# Designing a minibinder against quinol monooxygenase YgiN

The target was quinol monooxygenase YgiN from Microbacterium sp. SLBN-154.

Target sequence: MGEIHLAGELECATEEEAQVVRLLLPEHLRLTRAEVGCVSFEVVATDNPRIWSVEERFADQAVFESHQRRVASSEWGRATAGITRRYSVTGLAG

Starting binder sequence: EITIDFELPRKGGKPPESITLNIGGKTVKLKGFEGVSFAEMRKKISAETIKEALRDAFKELNLSPEQEEEYAKIILFLLFAQT

The two are predicted to dock like this:
């Protein structure tokens, strides 16, 4: 299985950061889910209004890298770059 | 199968003094970044830096030299992924 699975949390330190996430997330979800090789992409609010649960699946490492390049040049990537991320990544076959 | 867990605290644009990685249940810290910008940290961390820091963990996982290089590149990429 060559799928990349990323799961974790996006944790905002301030309400201002959380408002940026709420504003930009709908378009980020739409664009990511439209990417070739995106198997699933979920960023879901938790009980804590400053924390989102993140779960992503991409068909392979090349697809995942392409996604990250698009994000790096996107408004989402620019505006959320300072927000703390705690991720676990699986799917790297031995 | 190897699971890679990491935390990349990006608060305030200032990197932490260390970056914690969990590789196959083993916790490793990349140190030496006190006082450097996130951009400078990105320039200082390479696949070779990661292989050196993870030498013992990679040895315990019995990885081939090709697997070590591949995983080091993936870890490097993931450290600065914004997702």
């Amino acid at each position: 299985m060559g799928e990349i699975h990323l799961a974790g949390e996006l944790e905002c330190a301030t309400e201002e950061e959380a408002q940026v996430v709420r504003l930009l997330l709908p378009e980020h979800l739409r664009l990511t889910r439209a990417e070739v090789g995106c198997v699933s992409f979920e960023v879901v609010a938790t009980d804590n209004p400053r924390i989102w649960s993140v779960e992503e699946r991409f068909a392979d490492q090349a697809v995942f890298e392409s996604h990250q390049r698009r994000v790096a040049s996107s408004e989402w990537g620019r505006a959320t770059a300072g927000i703390t991320r705690r991720y676990s990544v699986t799917g790297l076959a031995g | 199968e190897i699971t890679i867990d990491f935390e990349l605290p990006r608060k305030g644009g200032k990197p932490p003094e260390s970056i914690t990685l969990n590789i196959g249940g083993k916790t490793v810290k990349l140190k030496g970044f006190e006082g450097v910008s996130f951009a400078e940290m990105r320039k200082k961390i390479s696949a070779e830096t990661i292989k050196e820091a993870l030498r013992d963990a990679f040895k315990e996982l019995n990885l081939s030299p090709e697997q070590e290089e591949e995983y080091a590149k993936i870890i490097l990429f993931l450290l600065f992924a914004q997702t």

All structures and binding effects described here came from calculation, not experiment.

## 1. Ala81Ile and Gln82Asn

In the binder's C-terminal loop, Ala81 rested against target Gln68. Its neighbor Gln82 touched target Gly77 and Ala81 and hydrogen-bonded to Gln68, Gly77 and Arg85. The paired swaps were computed to be favorable, and this candidate became the working design.

Ile81 stayed against Gln68, while the shorter Asn82 kept the bonds to Gly77 and Arg85. Isoleucine may have buried more surface than alanine, but neither swap was tested alone.

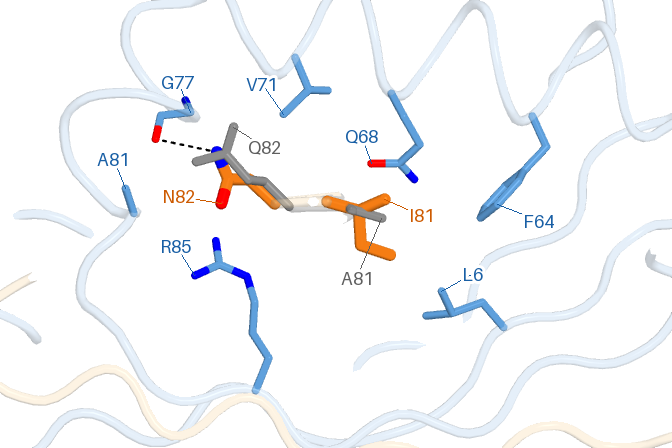
Ala81Ile and Gln82Asn near target Gln68, Gly77 and Arg85, with old side chains gray, new ones orange and target residues blue. Here and below, any dashes link polar atoms that lie close in one sampled model; the text counts only contacts that most of the models share.

## 2. Ile2Ser

Ile2, in the binder's N-terminal loop, only grazed target Val89, Thr90 and Gly91. With serine there, the candidate was predicted to bind more weakly and was set aside.

Ser2 brushed target Leu92 through Gly94 instead, and binder Glu1 lost its hydrogen bond to target Thr90. A small polar residue may have left this end of the chain less well positioned.

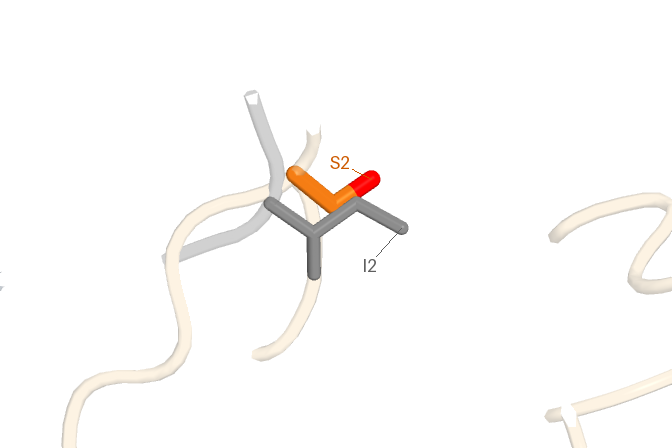
Ile2Ser, with the old binder laid onto the new pose and no target residue close enough to draw.

## 3. Glu7Arg and Arg10Glu

Glu7, on the binder's first strand, formed a salt bridge with target Arg86. Arg10, in the following loop, hydrogen-bonded to target Ala81 and Thr84 but lay near the like-charged Arg85. The calculation strongly disfavored reversing both charges, so neither swap was kept.

No reliable binding pose emerged. Repulsion between Arg7 and target Arg86 was a plausible cause, though it could not be separated from the change at position 10.

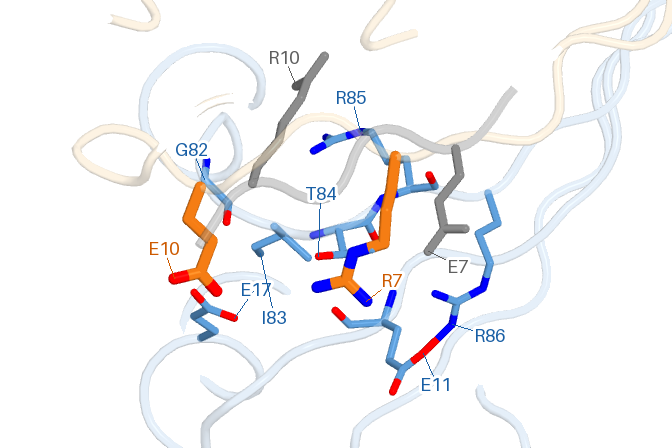
Glu7Arg and Arg10Glu laid onto the earlier pose, near target Thr84, Arg85 and Arg86.

## 4. Arg10Tyr, Phe38Lys and Glu70Gln

Binder Arg10 contacted target Ala81, Gly82 and Thr84. Phe38, in the binder's first helix, had no lasting target contact, and Glu70, in its third, touched target Ala93. Together the swaps were expected to enhance affinity, and all three were carried forward.

Tyr10 and Gln70 made only glancing contact, and Lys38 nothing persistent. Elsewhere, binder Phe6 gained packing against target Val89, and binder Lys11 against Thr84. Removing a positive charge near target Arg85 may have contributed, but no swap could be credited individually.

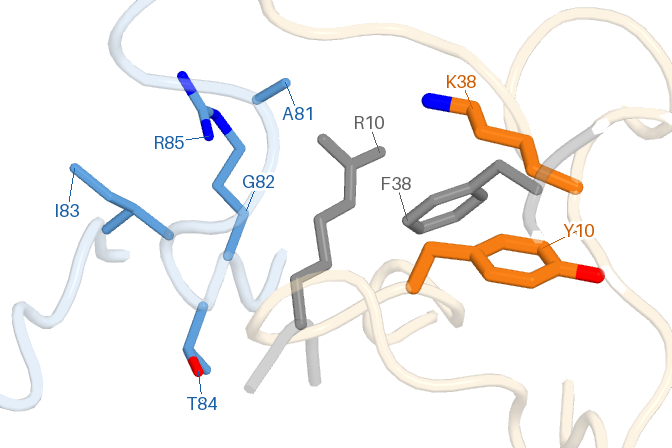
Arg10Tyr and Phe38Lys, with target residues Ala81 through Arg85.

## 5. Gln67His

Gln67, in the binder's third helix, scarcely reached target Ala93. Histidine left the predicted affinity essentially unchanged, and the working design kept glutamine.

His67 did settle against Ala93, but extra contact with the target's tail apparently added little here.

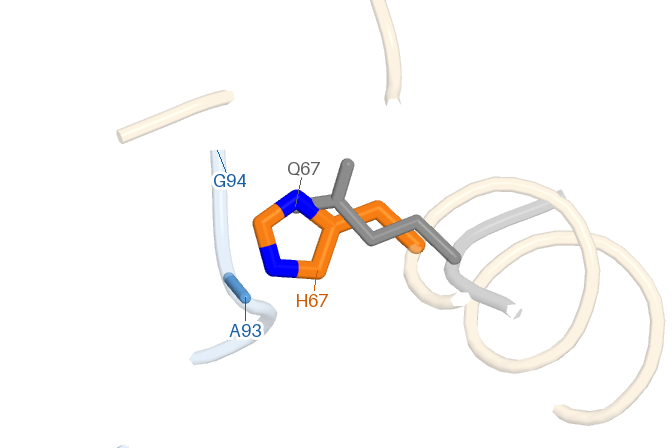
Gln67His beside target Ala93 and Gly94.

## 6. Ile2Leu, Asp5Thr and Glu7Asp

Binder Ile2 skimmed target Val89 and Thr90. On the binder's first strand, Asp5 hydrogen-bonded to target Ser88 and Glu7 paired with Arg86. This candidate was predicted to bind far more weakly and was dropped.

Thr5 kept the hydrogen bond, Asp7 kept the salt bridge, and Leu2 remained peripheral. However, binder Phe6 lost its packing against target Tyr87 and Val89. The swaps may have preserved their own interactions while disturbing the fit of the aromatic ring nearby.

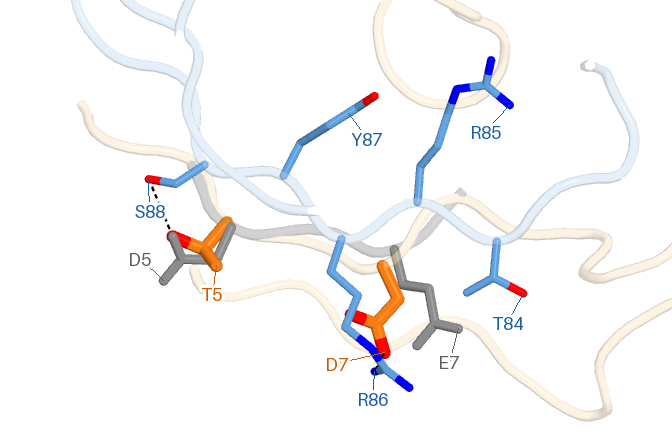
Asp5Thr and Glu7Asp opposite target Thr84 through Ser88.

## 7. Leu21Phe

Leu21, on the binder's second strand, made no sustained contact with the target. Phenylalanine was favored by the calculation and joined the working design.

Phe21 also stayed off the interface, but binder Gln70 gained a hydrogen bond to the backbone of target Ala93, and binder Ile74 reached Gly94. The benefit was presumably indirect, perhaps through internal packing that adjusted the third helix.

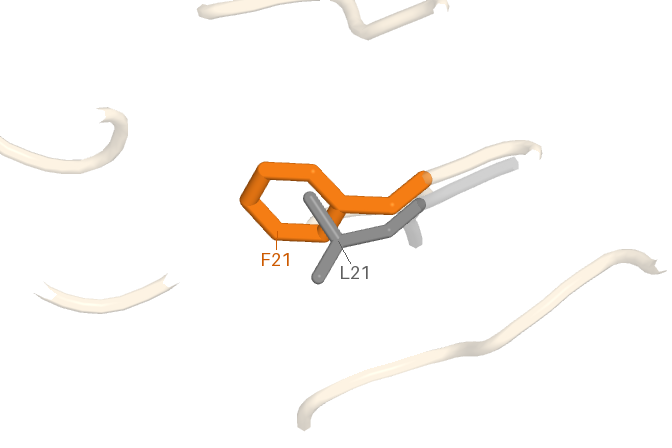
Leu21Phe, with no target residue near enough to show.

## 8. Ile2Gln, Leu8Glu and Asn82Trp

All three positions lay in binder loops. Ile2 lightly touched target Val89 through Gly91, Leu8 shared a backbone hydrogen bond with Arg85, and Asn82 nestled among target Gln68, Val71, Gly77 and Arg85. The combination was expected to reduce affinity sharply and was discarded.

The binder could not be placed with confidence. Tryptophan may have been too bulky for the asparagine's site, although either other swap could have contributed.

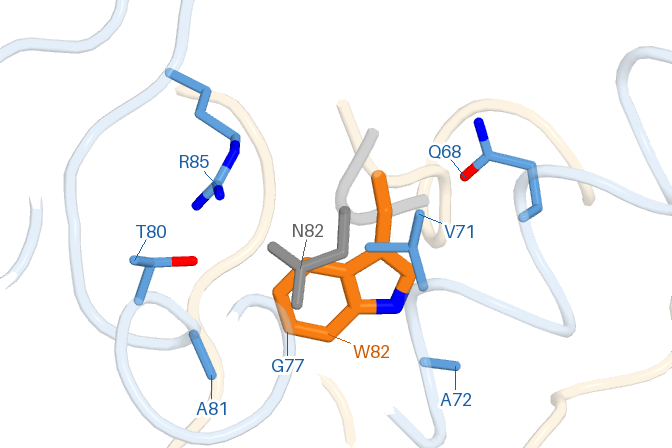
Asn82Trp among target Gln68, Val71, Gly77 and Arg85.

## 9. Ile4Ala

Ile4, on the binder's first strand, was hydrogen-bonded backbone to backbone with target Val89. Trimming it to alanine was expected to hurt, so isoleucine stayed.

Ala4 kept that bond, but binder Glu1 lost its hold on target Thr90. Isoleucine is β-branched and prefers strands more than alanine does, so it probably steadied this segment.

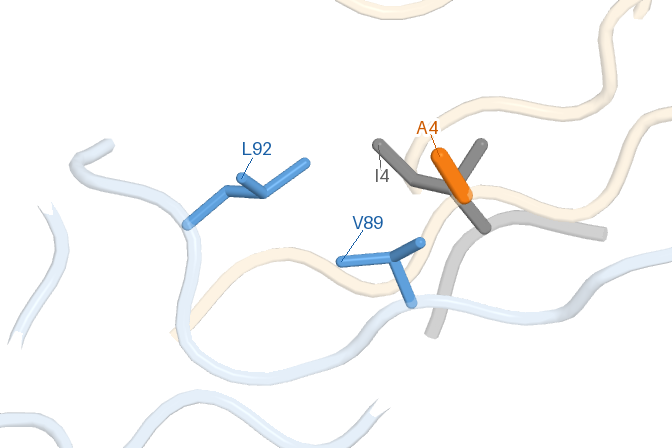
Ile4Ala near target Val89 and Leu92.

## 10. Phe6Ile

Binder Phe6 paired with the backbone of target Tyr87 and packed against Tyr87 and Val89. The swap was computed to be highly unfavorable and was not adopted.

Ile6 retained the backbone bond but lost the packing. Hydrophobicity alone seemed insufficient, with the ring's reach and flat surface likely needed to cover these target residues.

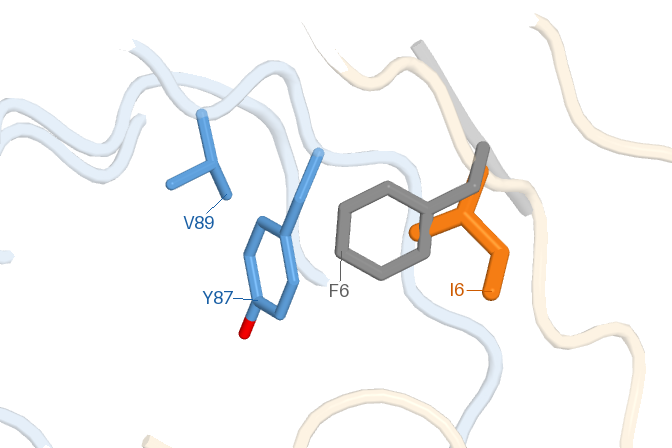
Phe6Ile beside target Tyr87 and Val89.

## 11. Lys73Arg

Lys73, in the binder's third helix, made faint contact with Gly94, the target's last residue. The arginine candidate was predicted to bind more tightly and became the working design.

Arg73 lay against Gly94, perhaps because its broad guanidinium group reached farther. Binder Lys11 also gained a hydrogen bond to target Thr84, while binder Asn82 lost its bonds to Gly77 and Arg85, so the effect may not have been purely local.

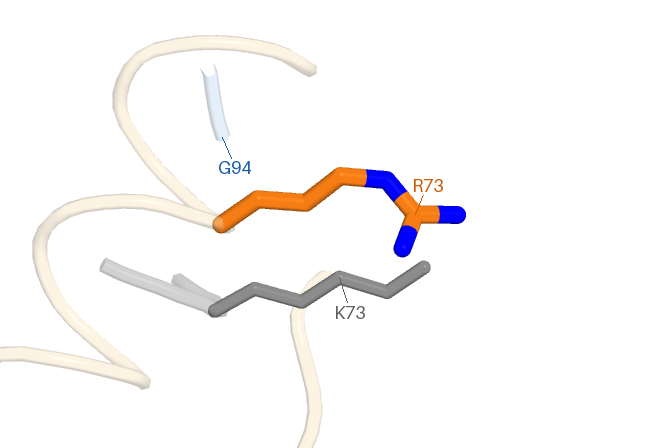
Lys73Arg next to target Gly94.

## 12. Phe77Lys and Thr83Ser

Phe77, in the binder's third helix, covered target Phe64, Glu65 and Leu92. Thr83, the binder's last residue, packed against target Leu6 and Tyr87 and hydrogen-bonded to Gln68, Arg85 and Tyr87. The pair was disfavored by the calculation and left out.

Lys77 formed a salt bridge with target Glu65, and Ser83 added hydrogen bonds to target Glu56 and His67. Both gave up nonpolar contacts, which the new polar ones apparently could not replace.

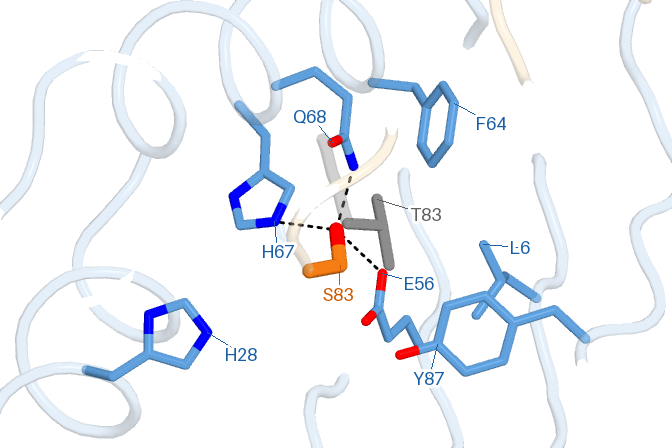
Thr83Ser among target Leu6, Glu56, His67, Gln68 and Tyr87.

## 13. Phe77Lys

This candidate changed only binder Phe77, the ring lying across target Phe64, Glu65 and Leu92. The swap was expected to reduce affinity, and phenylalanine was retained.

Lys77 again paired with Glu65 and hydrogen-bonded to the backbone of target Gly94, but no longer packed against Phe64 or Leu92. Charged groups must shed water to pair, so the salt bridge probably returned less than the hydrophobic burial had.

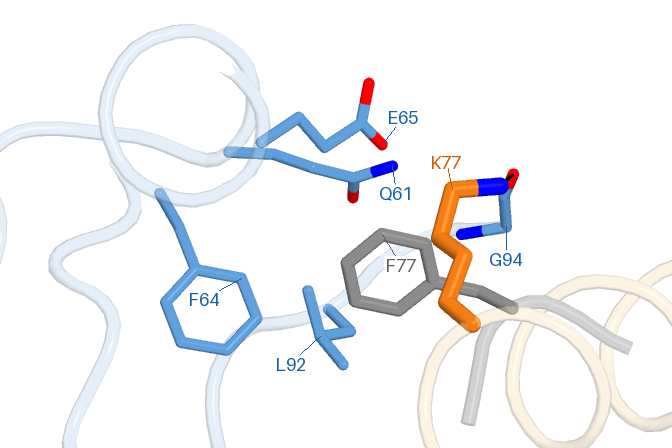
Phe77Lys near target Phe64, Glu65, Leu92 and Gly94.

## 14. Thr83Ser

Here the only change was at binder Thr83, which sat against target Leu6 and Tyr87. Serine was computed to be unfavorable, leaving the working design as it was.

Ser83 hydrogen-bonded to target Glu56 and Gln68 but lost the contact with Leu6 and Tyr87. Threonine's extra methyl group likely seated the binder's terminus against them.

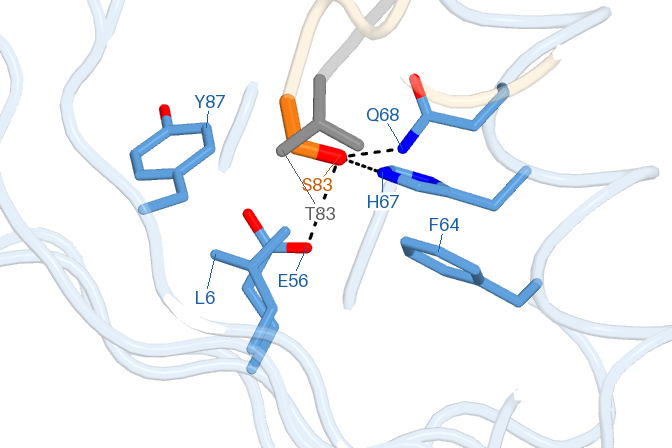
Thr83Ser with target Leu6, Glu56, Gln68 and Tyr87.

## 15. Glu7Val, Phe77Lys and Thr83Ser

The preceding two swaps were combined with one at binder Glu7, which touched target Thr84 and formed the salt bridge to Arg86. The candidate was predicted to bind more weakly and was not kept.

Val7 still touched Arg86 but could not pair with its charge. Lys77 and Ser83 again traded packing for polar bonds. Since each had been disfavored alone, valine's own effect remained unclear.

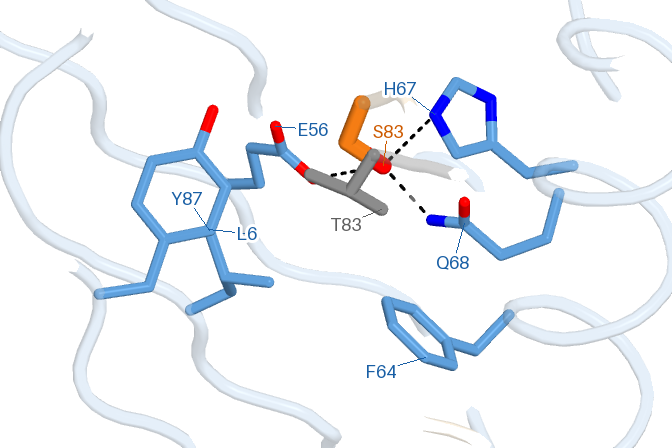
Thr83Ser surrounded by target Leu6, Glu56, His67, Gln68 and Tyr87.

## 16. Thr3Val

Thr3, just before the binder's first strand, leaned on target Thr90. Replacing its hydroxyl with a methyl group was expected to hurt considerably, so threonine remained.

Val3 still met Thr90. Farther along, binder Lys11 and Gly12 lost their hydrogen bonds to target Thr84 and Ala81, respectively. The local contacts did not explain so large a penalty.

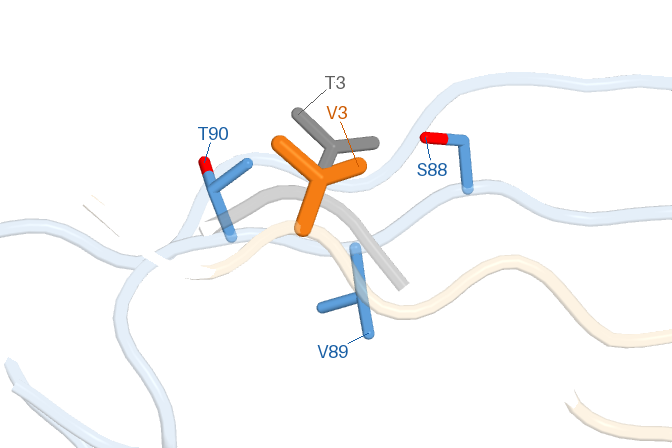
Thr3Val beside target Ser88, Val89 and Thr90.

## 17. Phe6Tyr and Leu78Ala

Binder Phe6 lay against target Tyr87 and Val89, while Leu78, in the binder's third helix, touched Val89 and Leu92. These swaps were heavily disfavored by the calculation, and neither was retained.

The binder shifted on the target. Tyr6 held on to Tyr87 but lost Val89, and Ala78 made no stable contact. Uncovering Val89 from both sides was a likely cause, though the swaps were not separated.

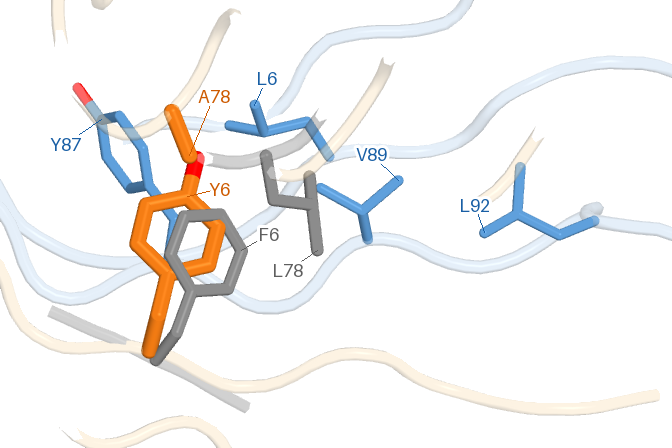
Phe6Tyr and Leu78Ala near target Leu6, Tyr87, Val89 and Leu92.

## The final design

Candidate 11 was the best overall and was predicted to bind far more tightly than the starting binder. It carried Arg10Tyr, Leu21Phe, Phe38Lys, Glu70Gln, Lys73Arg, Ala81Ile and Gln82Asn.

Final binder sequence: EITIDFELPYKGGKPPESITFNIGGKTVKLKGFEGVSKAEMRKKISAETIKEALRDAFKELNLSPEQEEQYARIILFLLFINT

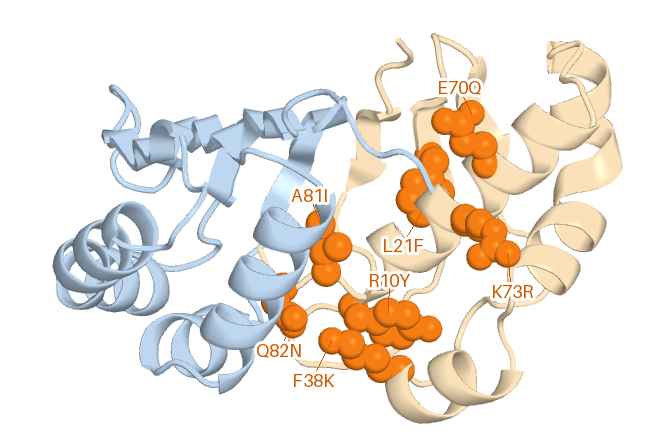
The final complex, with the target pale blue, the binder pale orange and side chains that differ from the start as orange spheres.

## What this target wants from a binder

The predictions favored a binder strand whose backbone, at positions 4, 6 and 8, paired with target Val89, Tyr87 and Arg85. Along this stretch they preferred threonine at 3, β-branched isoleucine at 4 and a phenylalanine ring at 6. Glutamate at 7 complemented target Arg86, though it was never varied alone.

In the binder's third helix, the favored arrangement placed hydrophobic Ile74, Phe77 and Leu78 over the surface formed by target Phe64, Val89 and Leu92, with Arg73 reaching the target's last residue. At the binder's C-terminus, Ile81 and Asn82 were favored as a pair, and Thr83 supplied both hydrogen bonds and packing against target Leu6 and Tyr87. Away from the interface, phenylalanine was preferred at binder position 21.

The calculations argued against shrinking binder Ile2, Ile4 or Phe6, and against trading nonpolar packing at 77 or 83 for polar bonds. Arginine at 7, alanine at 78 and tryptophan at 82 also looked risky, though each appeared only alongside other swaps.